# Shaping a minibinder for galactosyldiacylglycerol synthase

The target is galactosyldiacylglycerol synthase from Arenimonas, possibly a single domain of it.

Target sequence: MFRISLKGSRTTLGDIGEADLKILVDQFEEEHSNDRDYFVNADSLQLLVEAGISPDFADMLRIALANAGAGDGDGIDIVWQRV

Starting binder: SYTPEQAARVENFLRRYGRFMIETGMASKYRSIERSLKHPKVVLVLIDVYEKEVEAAQAKAAAAKQQ

Predicted complex (target, then binder):
Amino acid sequence: MFRISLKGSRTTLGDIGEADLKILVDQFEEEHSNDRDYFVNADSLQLLVEAGISPDFADMLRIALANAGAGDGDGIDIVWQRV
Amino acid sequence: SYTPEQAARVENFLRRYGRFMIETGMASKYRSIERSLKHPKVVLVLIDVYEKEVEAAQAKAAAAKQQ
Repeated sequence: MFRISLKGSRTTLGDIGEADLKILVDQFEEEHSNDRDYFVNADSLQLLVEAGISPDFADMLRIALANAGAGDGDGIDIVWQRV
Repeated sequence: SYTPEQAARVENFLRRYGRFMIETGMASKYRSIERSLKHPKVVLVLIDVYEKEVEAAQAKAAAAKQQ
């Protein structure tokens, strides 16, 4: 299992499986970095949904965006770690 | 990583539309592109979406001047 958290507050959003993590990493392929943080807004979330993330992971990210008050174009920074 | 063509796509987008986005209230979308630059696939998707929005806003502004 892999835990998803907000980068700044380290608030845990939930845990995801290997299939969801693979999609996240594949869509957010790093140019020159091996860090595990990602900026996600509603538009890049839609990219992940179209790539096939689970409804639970999609809902986790939608709720996090709403809780952050992320308006049009705004987003959150998430990080992941193996647990 | 970016191909030369993808890098040019991003650079041309920012040069062409960046000021308009900042000046017309699309600044958060402009900033989201900047924050996504380390992820080539993501930034290219965002650019495709936001270019359509910018062009529509430019057309609406031009139409308003004719009324």

All structures and effects on binding are computed estimates, and none has been tested by experiment.

## K29D + H39Y + V42W

In the binder, K29 forms a salt bridge with target D72, H39 hydrogen-bonds to target E30, and both H39 and V42 rest against target F28. What comes of K29D + H39Y + V42W?

The candidate ranks far worse than the starting design, and no reliable bound arrangement emerges. An aspartate probably repels target D72, while the larger rings may crowd F28.

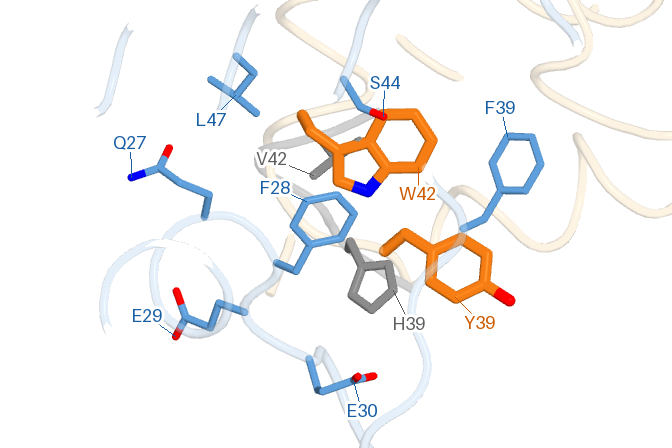
V42W and H39Y, overlaid on the earlier pose near target F28 and E30, with old side chains gray, new ones orange and target residues blue. Here and below, any dashes link polar atoms that lie close in one sampled model; the text follows the consensus of the predictions, so the two can differ.

## S28Q + K29H + K41A

Binder S28 hydrogen-bonds to the backbone of target D72, beside the K29 salt bridge, and K41 touches target Q27. How does S28Q + K29H + K41A fare?

Computed binding goes down sharply, leaving the binder's placement uncertain. Removing two lysines is plausibly costly against such an acidic surface.

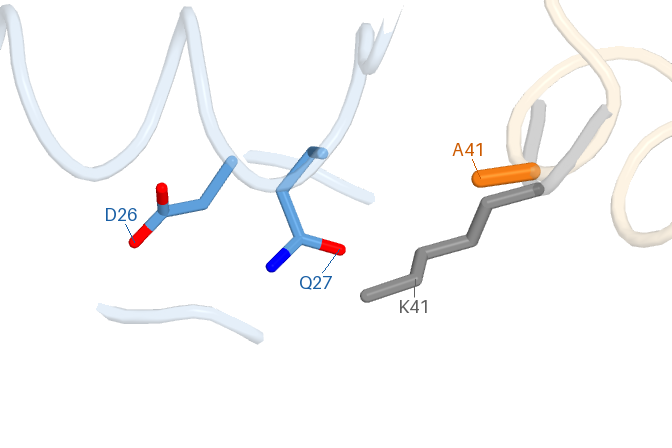
K41A, overlaid on the earlier pose beside target D26 and Q27.

## P40V + L46V

On binder helix 3, P40 grazes target E29 and E31, and L46 leans on target D43. What if both become valine?

This candidate scores far below the start and has no dependable pose. Proline may help start the helix, and valine may fall short of target D43.

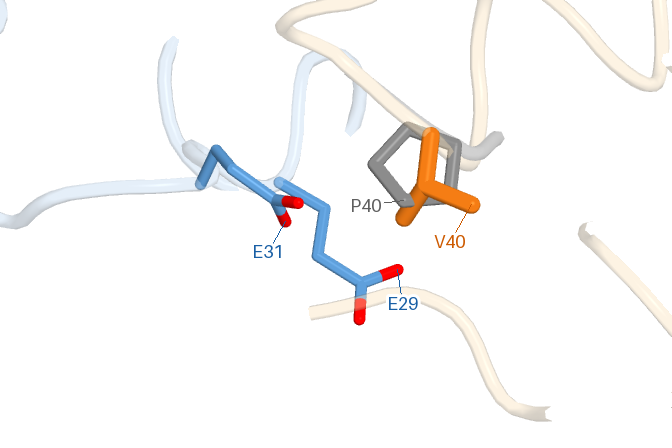
P40V near target E29 and E31.

## S32A + K41R

S32, on binder helix 2, sits against target F39, while K41 on helix 3 meets target Q27. What does S32A + K41R do?

It ranks better and becomes the current lead, carrying both changes forward. A32 keeps the contact with target F39, and R41 adds a hydrogen bond to target Q27. Alanine may suit the aromatic ring, and arginine offers more hydrogen-bond donors, but either change could account for the gain.

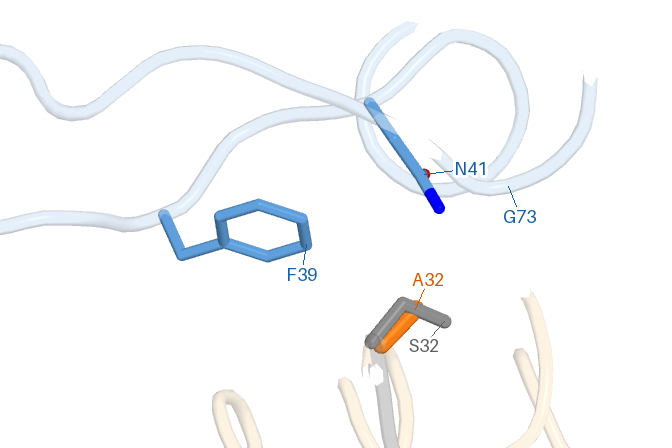
S32A among target F39, N41 and G73.

## K38R + V45L + V49A

The binder's loop residue K38 pairs backbone to backbone with target E31 and forms a salt bridge with D35. On helix 3, V45 contacts target L47 and V49 skims target D43. Where does K38R + V45L + V49A rank?

Far lower than the current lead. R38 bridges to target D35 and D37 but loses the E31 backbone bond. L45 still meets target L47, though binder V42 no longer does, and A49 makes no lasting contact. The added salt bridge apparently cannot offset these losses.

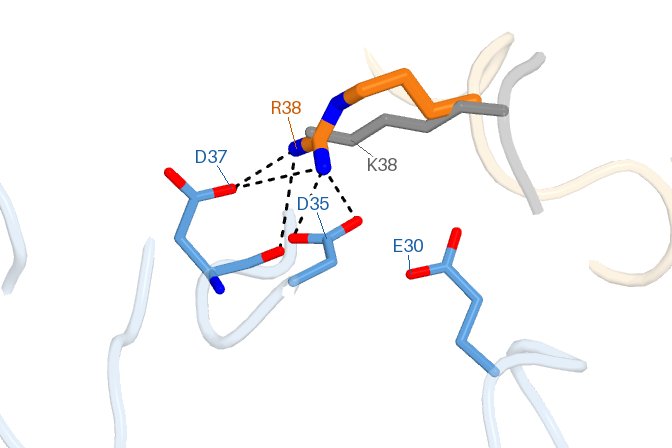
K38R beside target E30, D35 and D37.

## K38F + R41L + L46M

Binder K38 holds target E31 and D35, R41 bonds to target Q27, and L46 touches target D43. What follows from K38F + R41L + L46M?

The changes are predicted to weaken binding greatly, and the complex is poorly defined. Phenylalanine and leucine cannot reproduce the polar side-chain bonds, a likely cause.

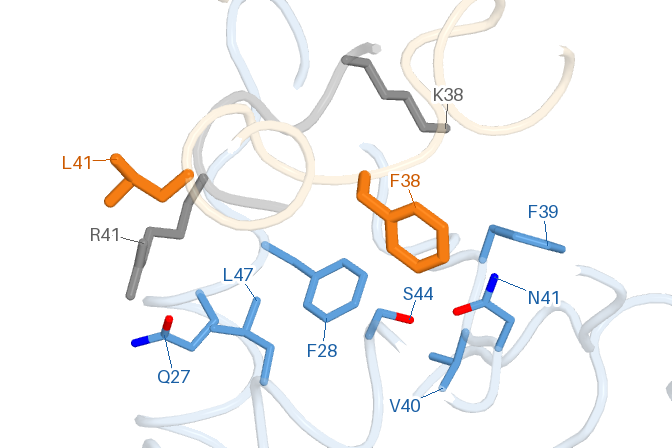
K38F and R41L, overlaid on the earlier pose with target Q27, F28 and F39.

## A32I + K38Y + H39L

Binder A32 lies against target F39, while loop residues K38 and H39 engage target E31, D35 and E30. How does A32I + K38Y + H39L compare?

It ranks far worse, with no trustworthy placement. The loop gives up side chains suited to acids, and isoleucine may be too bulky beside target F39.

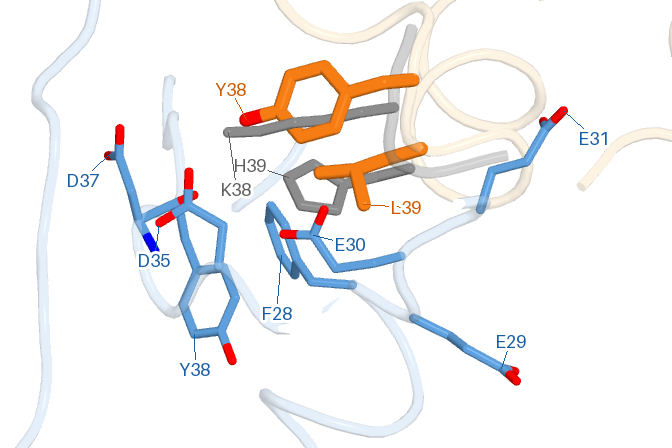
H39L and K38Y, overlaid on the earlier pose near target E30, E31 and D35.

## H39R + P40L

Binder H39 nestles among target F28, E30 and Y38, and P40 brushes target E29 and E31. What happens with H39R + P40L?

Computed binding goes down. R39 bonds to the backbones of target F28 and D37 but abandons E30 and Y38, and L40 only skims target E30. Losing the E30 hydrogen bond or proline's rigidity may outweigh the new bonds.

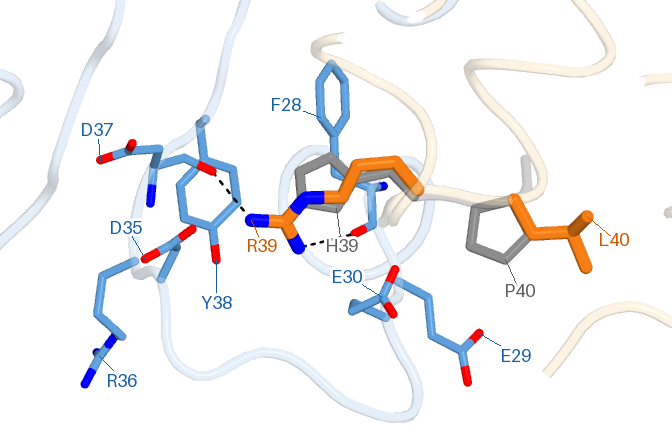
H39R and P40L near target F28, E30, D37 and Y38.

## V42A + L46Q + Y50F

Along binder helix 3, V42 contacts target F28 and L47, L46 meets target D43, and Y50 hydrogen-bonds to target N41 and D43. What is the effect of V42A + L46Q + Y50F?

The candidate scores far below the current lead and finds no clear pose. Alanine probably leaves the hydrophobic patch underfilled, and phenylalanine lacks tyrosine's bonding hydroxyl.

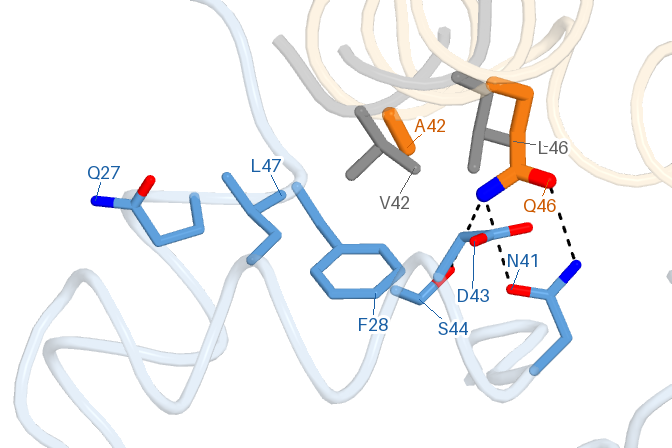
V42A and L46Q facing target F28, D43 and L47.

## S1Y + R35V + P40N

Binder R35 lies across target F39 and forms a salt bridge with D77, whereas binder S1 and P40 lightly touch target E31. How does S1Y + R35V + P40N turn out?

It ranks far lower, and its position on the target is unresolved. Valine has neither arginine's reach nor its charge, although the other changes may contribute.

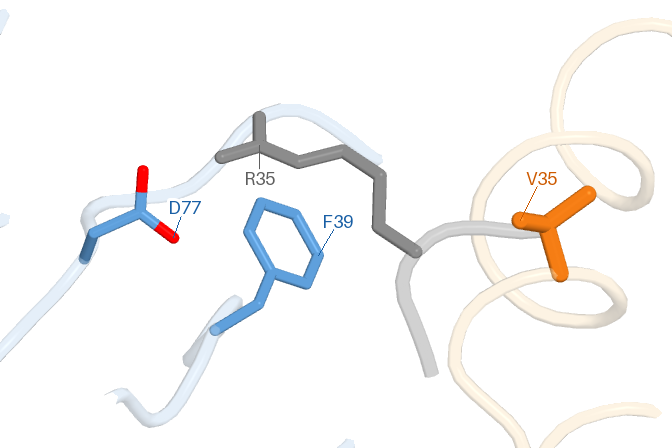
R35V, overlaid on the earlier pose beside target F39 and D77.

## R35T + K38R

Binder R35 and K38 pair with target D77 and D35, respectively. What if they become threonine and arginine?

Computed binding goes down steeply, with no reliable complex. Keeping a positive charge at 38 seems insufficient when 35 loses its own, and K38R may carry a cost too.

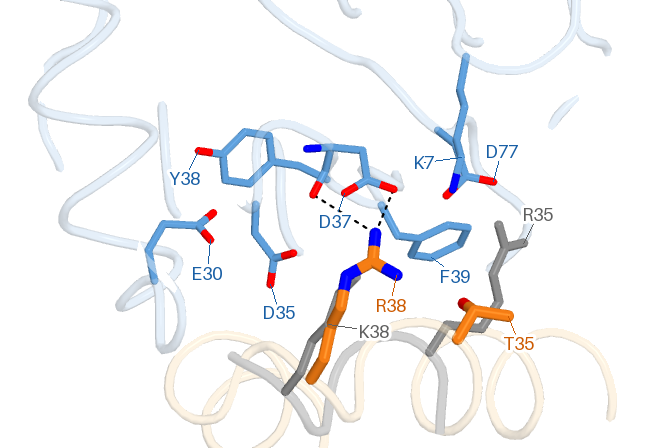
K38R and R35T with target D35, D37, F39 and D77.

## R35N + V42F

Binder R35 spans target F39 and D77, and V42 fits against target F28 and L47. Where does R35N + V42F land?

Far below the current lead. N35 retains target F39 but loses the salt bridge. F42 reaches target S44 as well, yet binder R41 and L46 lose their packing against target Q27 and D43. The ring may displace helix 3, compounding the lost charge.

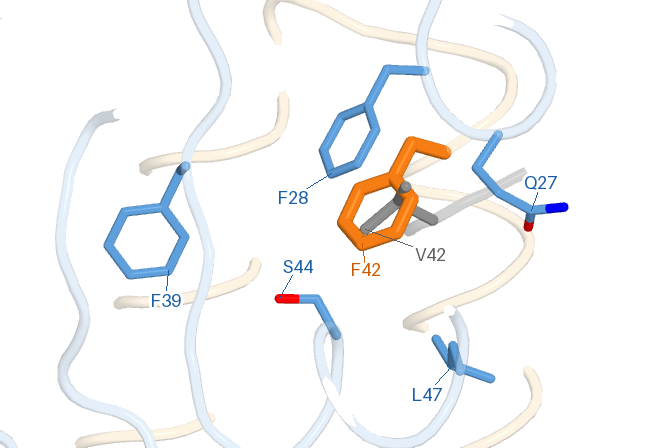
V42F among target F28, S44 and L47.

## N12R + S28G

N12, on binder helix 1, has no stable target contact, while S28 bonds to the backbone of target D72 and touches G73. What does N12R + S28G bring?

The pair is predicted to weaken binding. R12 stays off the interface, and G28 merely grazes the target's D72 to D74 loop, so the missing serine hydroxyl is the likelier cause.

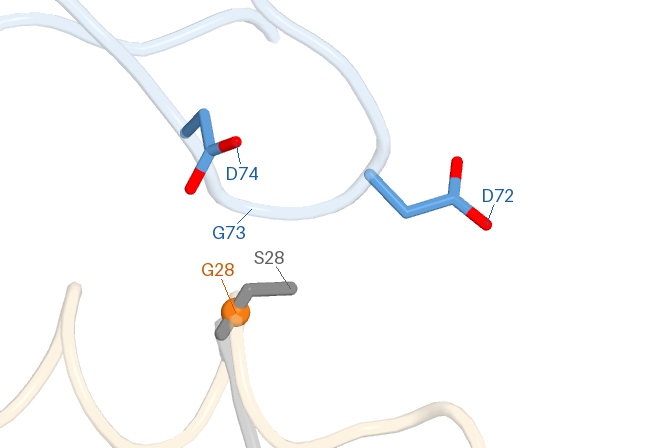
S28G beside target D72, G73 and D74.

## S1A + R31K + V45A

Binder S1 and R31 skim target E31 and D74, respectively, and V45 rests on target L47. How does S1A + R31K + V45A rank?

It ranks worse. A1 still brushes target E31, K31 has no persistent contact, and A45 still meets target L47. Alanine may bury less surface there, but the contacts offer no clear explanation.

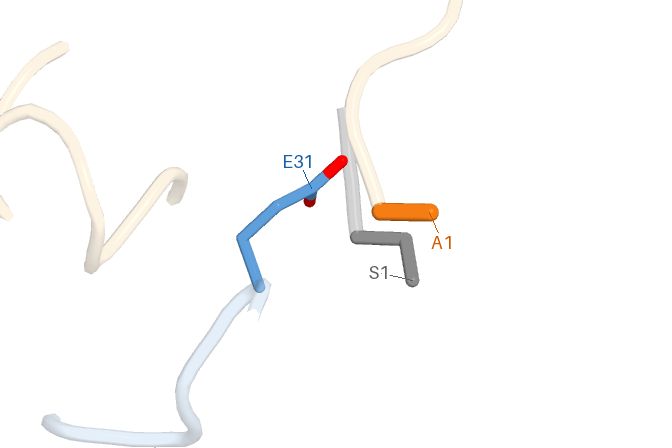
S1A next to target E31.

## S28Y + S36A + K38T

Binder S28 bonds to target D72, S36 grazes target F39, and K38 holds target E31 and D35. What results from S28Y + S36A + K38T?

Computed binding falls a long way, and no convincing pose remains. Tyrosine may crowd the target loop, while threonine cannot form a salt bridge.

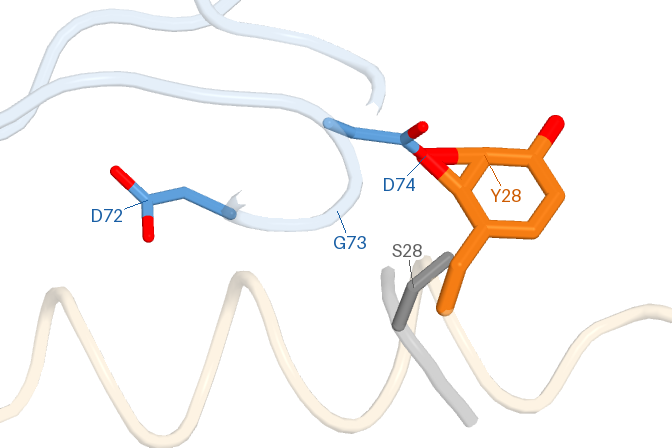
S28Y by target D72, G73 and D74.

## S1N + K38S

Binder S1 hardly reaches target E31, while K38 bonds to that residue's backbone and pairs with target D35. What about S1N + K38S?

This candidate ranks far worse. N1 and S38 both just brush target E31, and the backbone bond and salt bridge are gone. Since position 1 behaves much as before, losing lysine probably explains most of the drop.

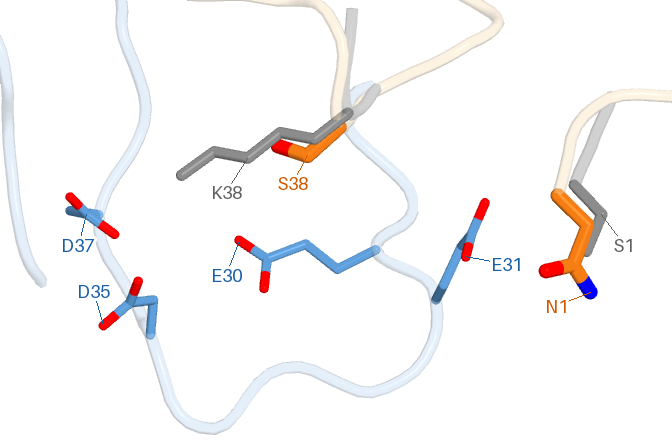
K38S and S1N near target E31, D35 and D37.

## A32Y + L46S

Binder A32 touches target F39, and L46 touches target D43. What happens when A32Y + L46S enlarges one and shrinks the other?

The result scores far below the current lead, without a well-defined complex. There may be no room for tyrosine, and serine offers little of leucine's packing surface.

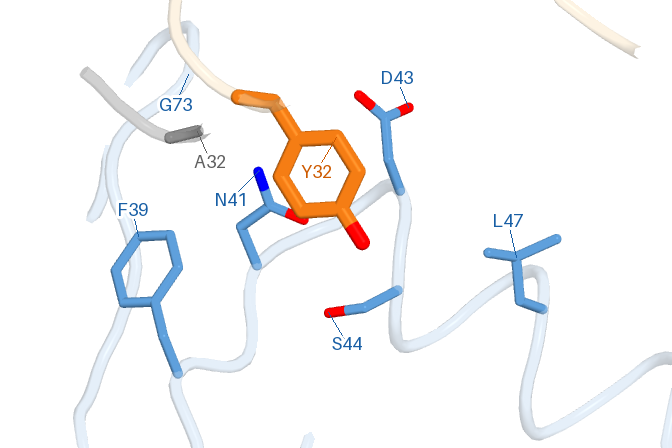
A32Y among target F39, N41 and D43.

## H39K + V45Y + E55K

Binder H39 hydrogen-bonds to target E30 and touches F28 and Y38. Binder V45 meets target L47, and E55 has no lasting contact. How does H39K + V45Y + E55K fare?

Computed binding goes up greatly, making this the current lead. K39 forms a salt bridge with target E30 and bonds to the D37 backbone while staying against F28. Y45 extends over target Q46, L47 and E50, hydrogen-bonding to E50. Binder R35 also gains a salt bridge with target D37, and the S28 hydrogen bond shifts to target G73.

Lysine engages the acid that arginine at 39 missed, and tyrosine reaches farther than leucine or alanine at 45. Both plausibly help, and K55, still out of contact, may add long-range attraction. Their shares cannot be separated.

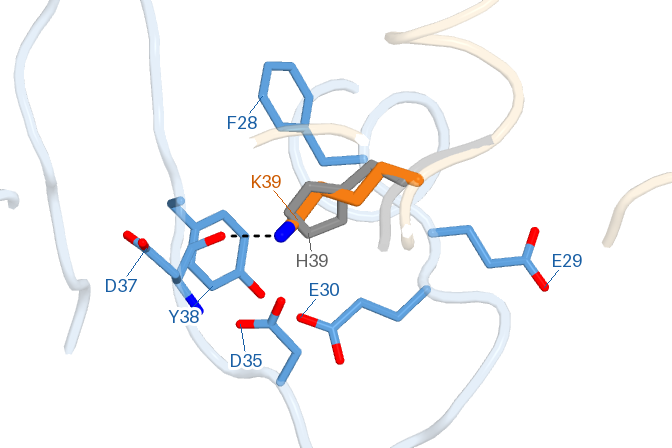
H39K among target F28, E30 and D37.

## Y2L + L46D

Binder Y2 rests on target E31, and L46 now contacts target D43 and S44. What does Y2L + L46D do?

It ranks far lower than the current lead, and the binder's placement becomes uncertain. Aspartate probably repels target D43, and losing the tyrosine ring may add to the cost.

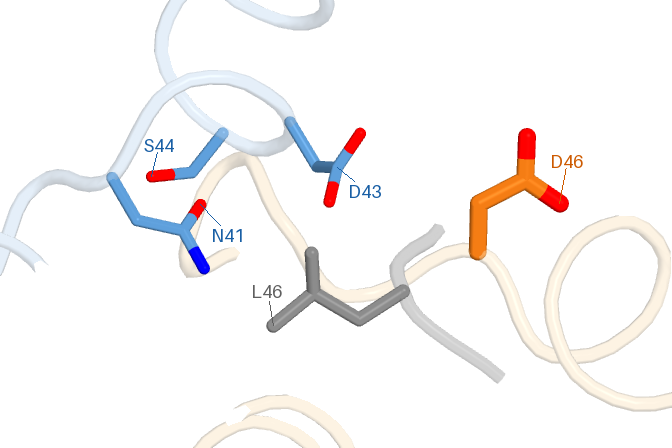
L46D, overlaid on the earlier pose near target N41, D43 and S44.

## S32A + H39K + K41R + V45Y + E55K

The best design overall carries these five changes and ranks far better than the start, with a confidently predicted interface.

Final binder: SYTPEQAARVENFLRRYGRFMIETGMASKYRAIERSLKKPRVVLYLIDVYEKEVKAAQAKAAAAKQQ

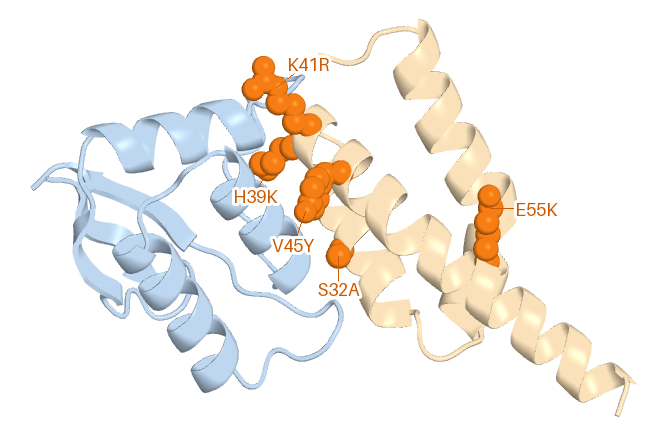
The whole final complex, with the target pale blue, the binder pale orange and the side chains changed from the start as orange spheres.

The predictions favor a binder that meets this target's acidic loops with long, positive side chains: K29 for target D72, R35 for target D37 and D77, and K39 for target E30. They also favor lysine at binder position 38, whose backbone pairs with target E31. On helix 2, small residues appear to fit best, with serine at 28 bonding to the target backbone and alanine at 32 against target F39.

On helix 3, the favored pattern is proline at 40, arginine at 41 by target D26 and Q27, a compact valine at 42 against target F28 and L47, and leucine at 46 over target D43 and S44. Tyrosines combine packing with hydrogen bonds, from 45 to target E50 and from 50 to target N41 and D43.

The predictions disfavor removing positive charges from the interface, placing acids opposite target D43 or D72, and adding bulk at binder positions 28, 32 or 42. Because every candidate combines changes, each preference at a single position remains an inference.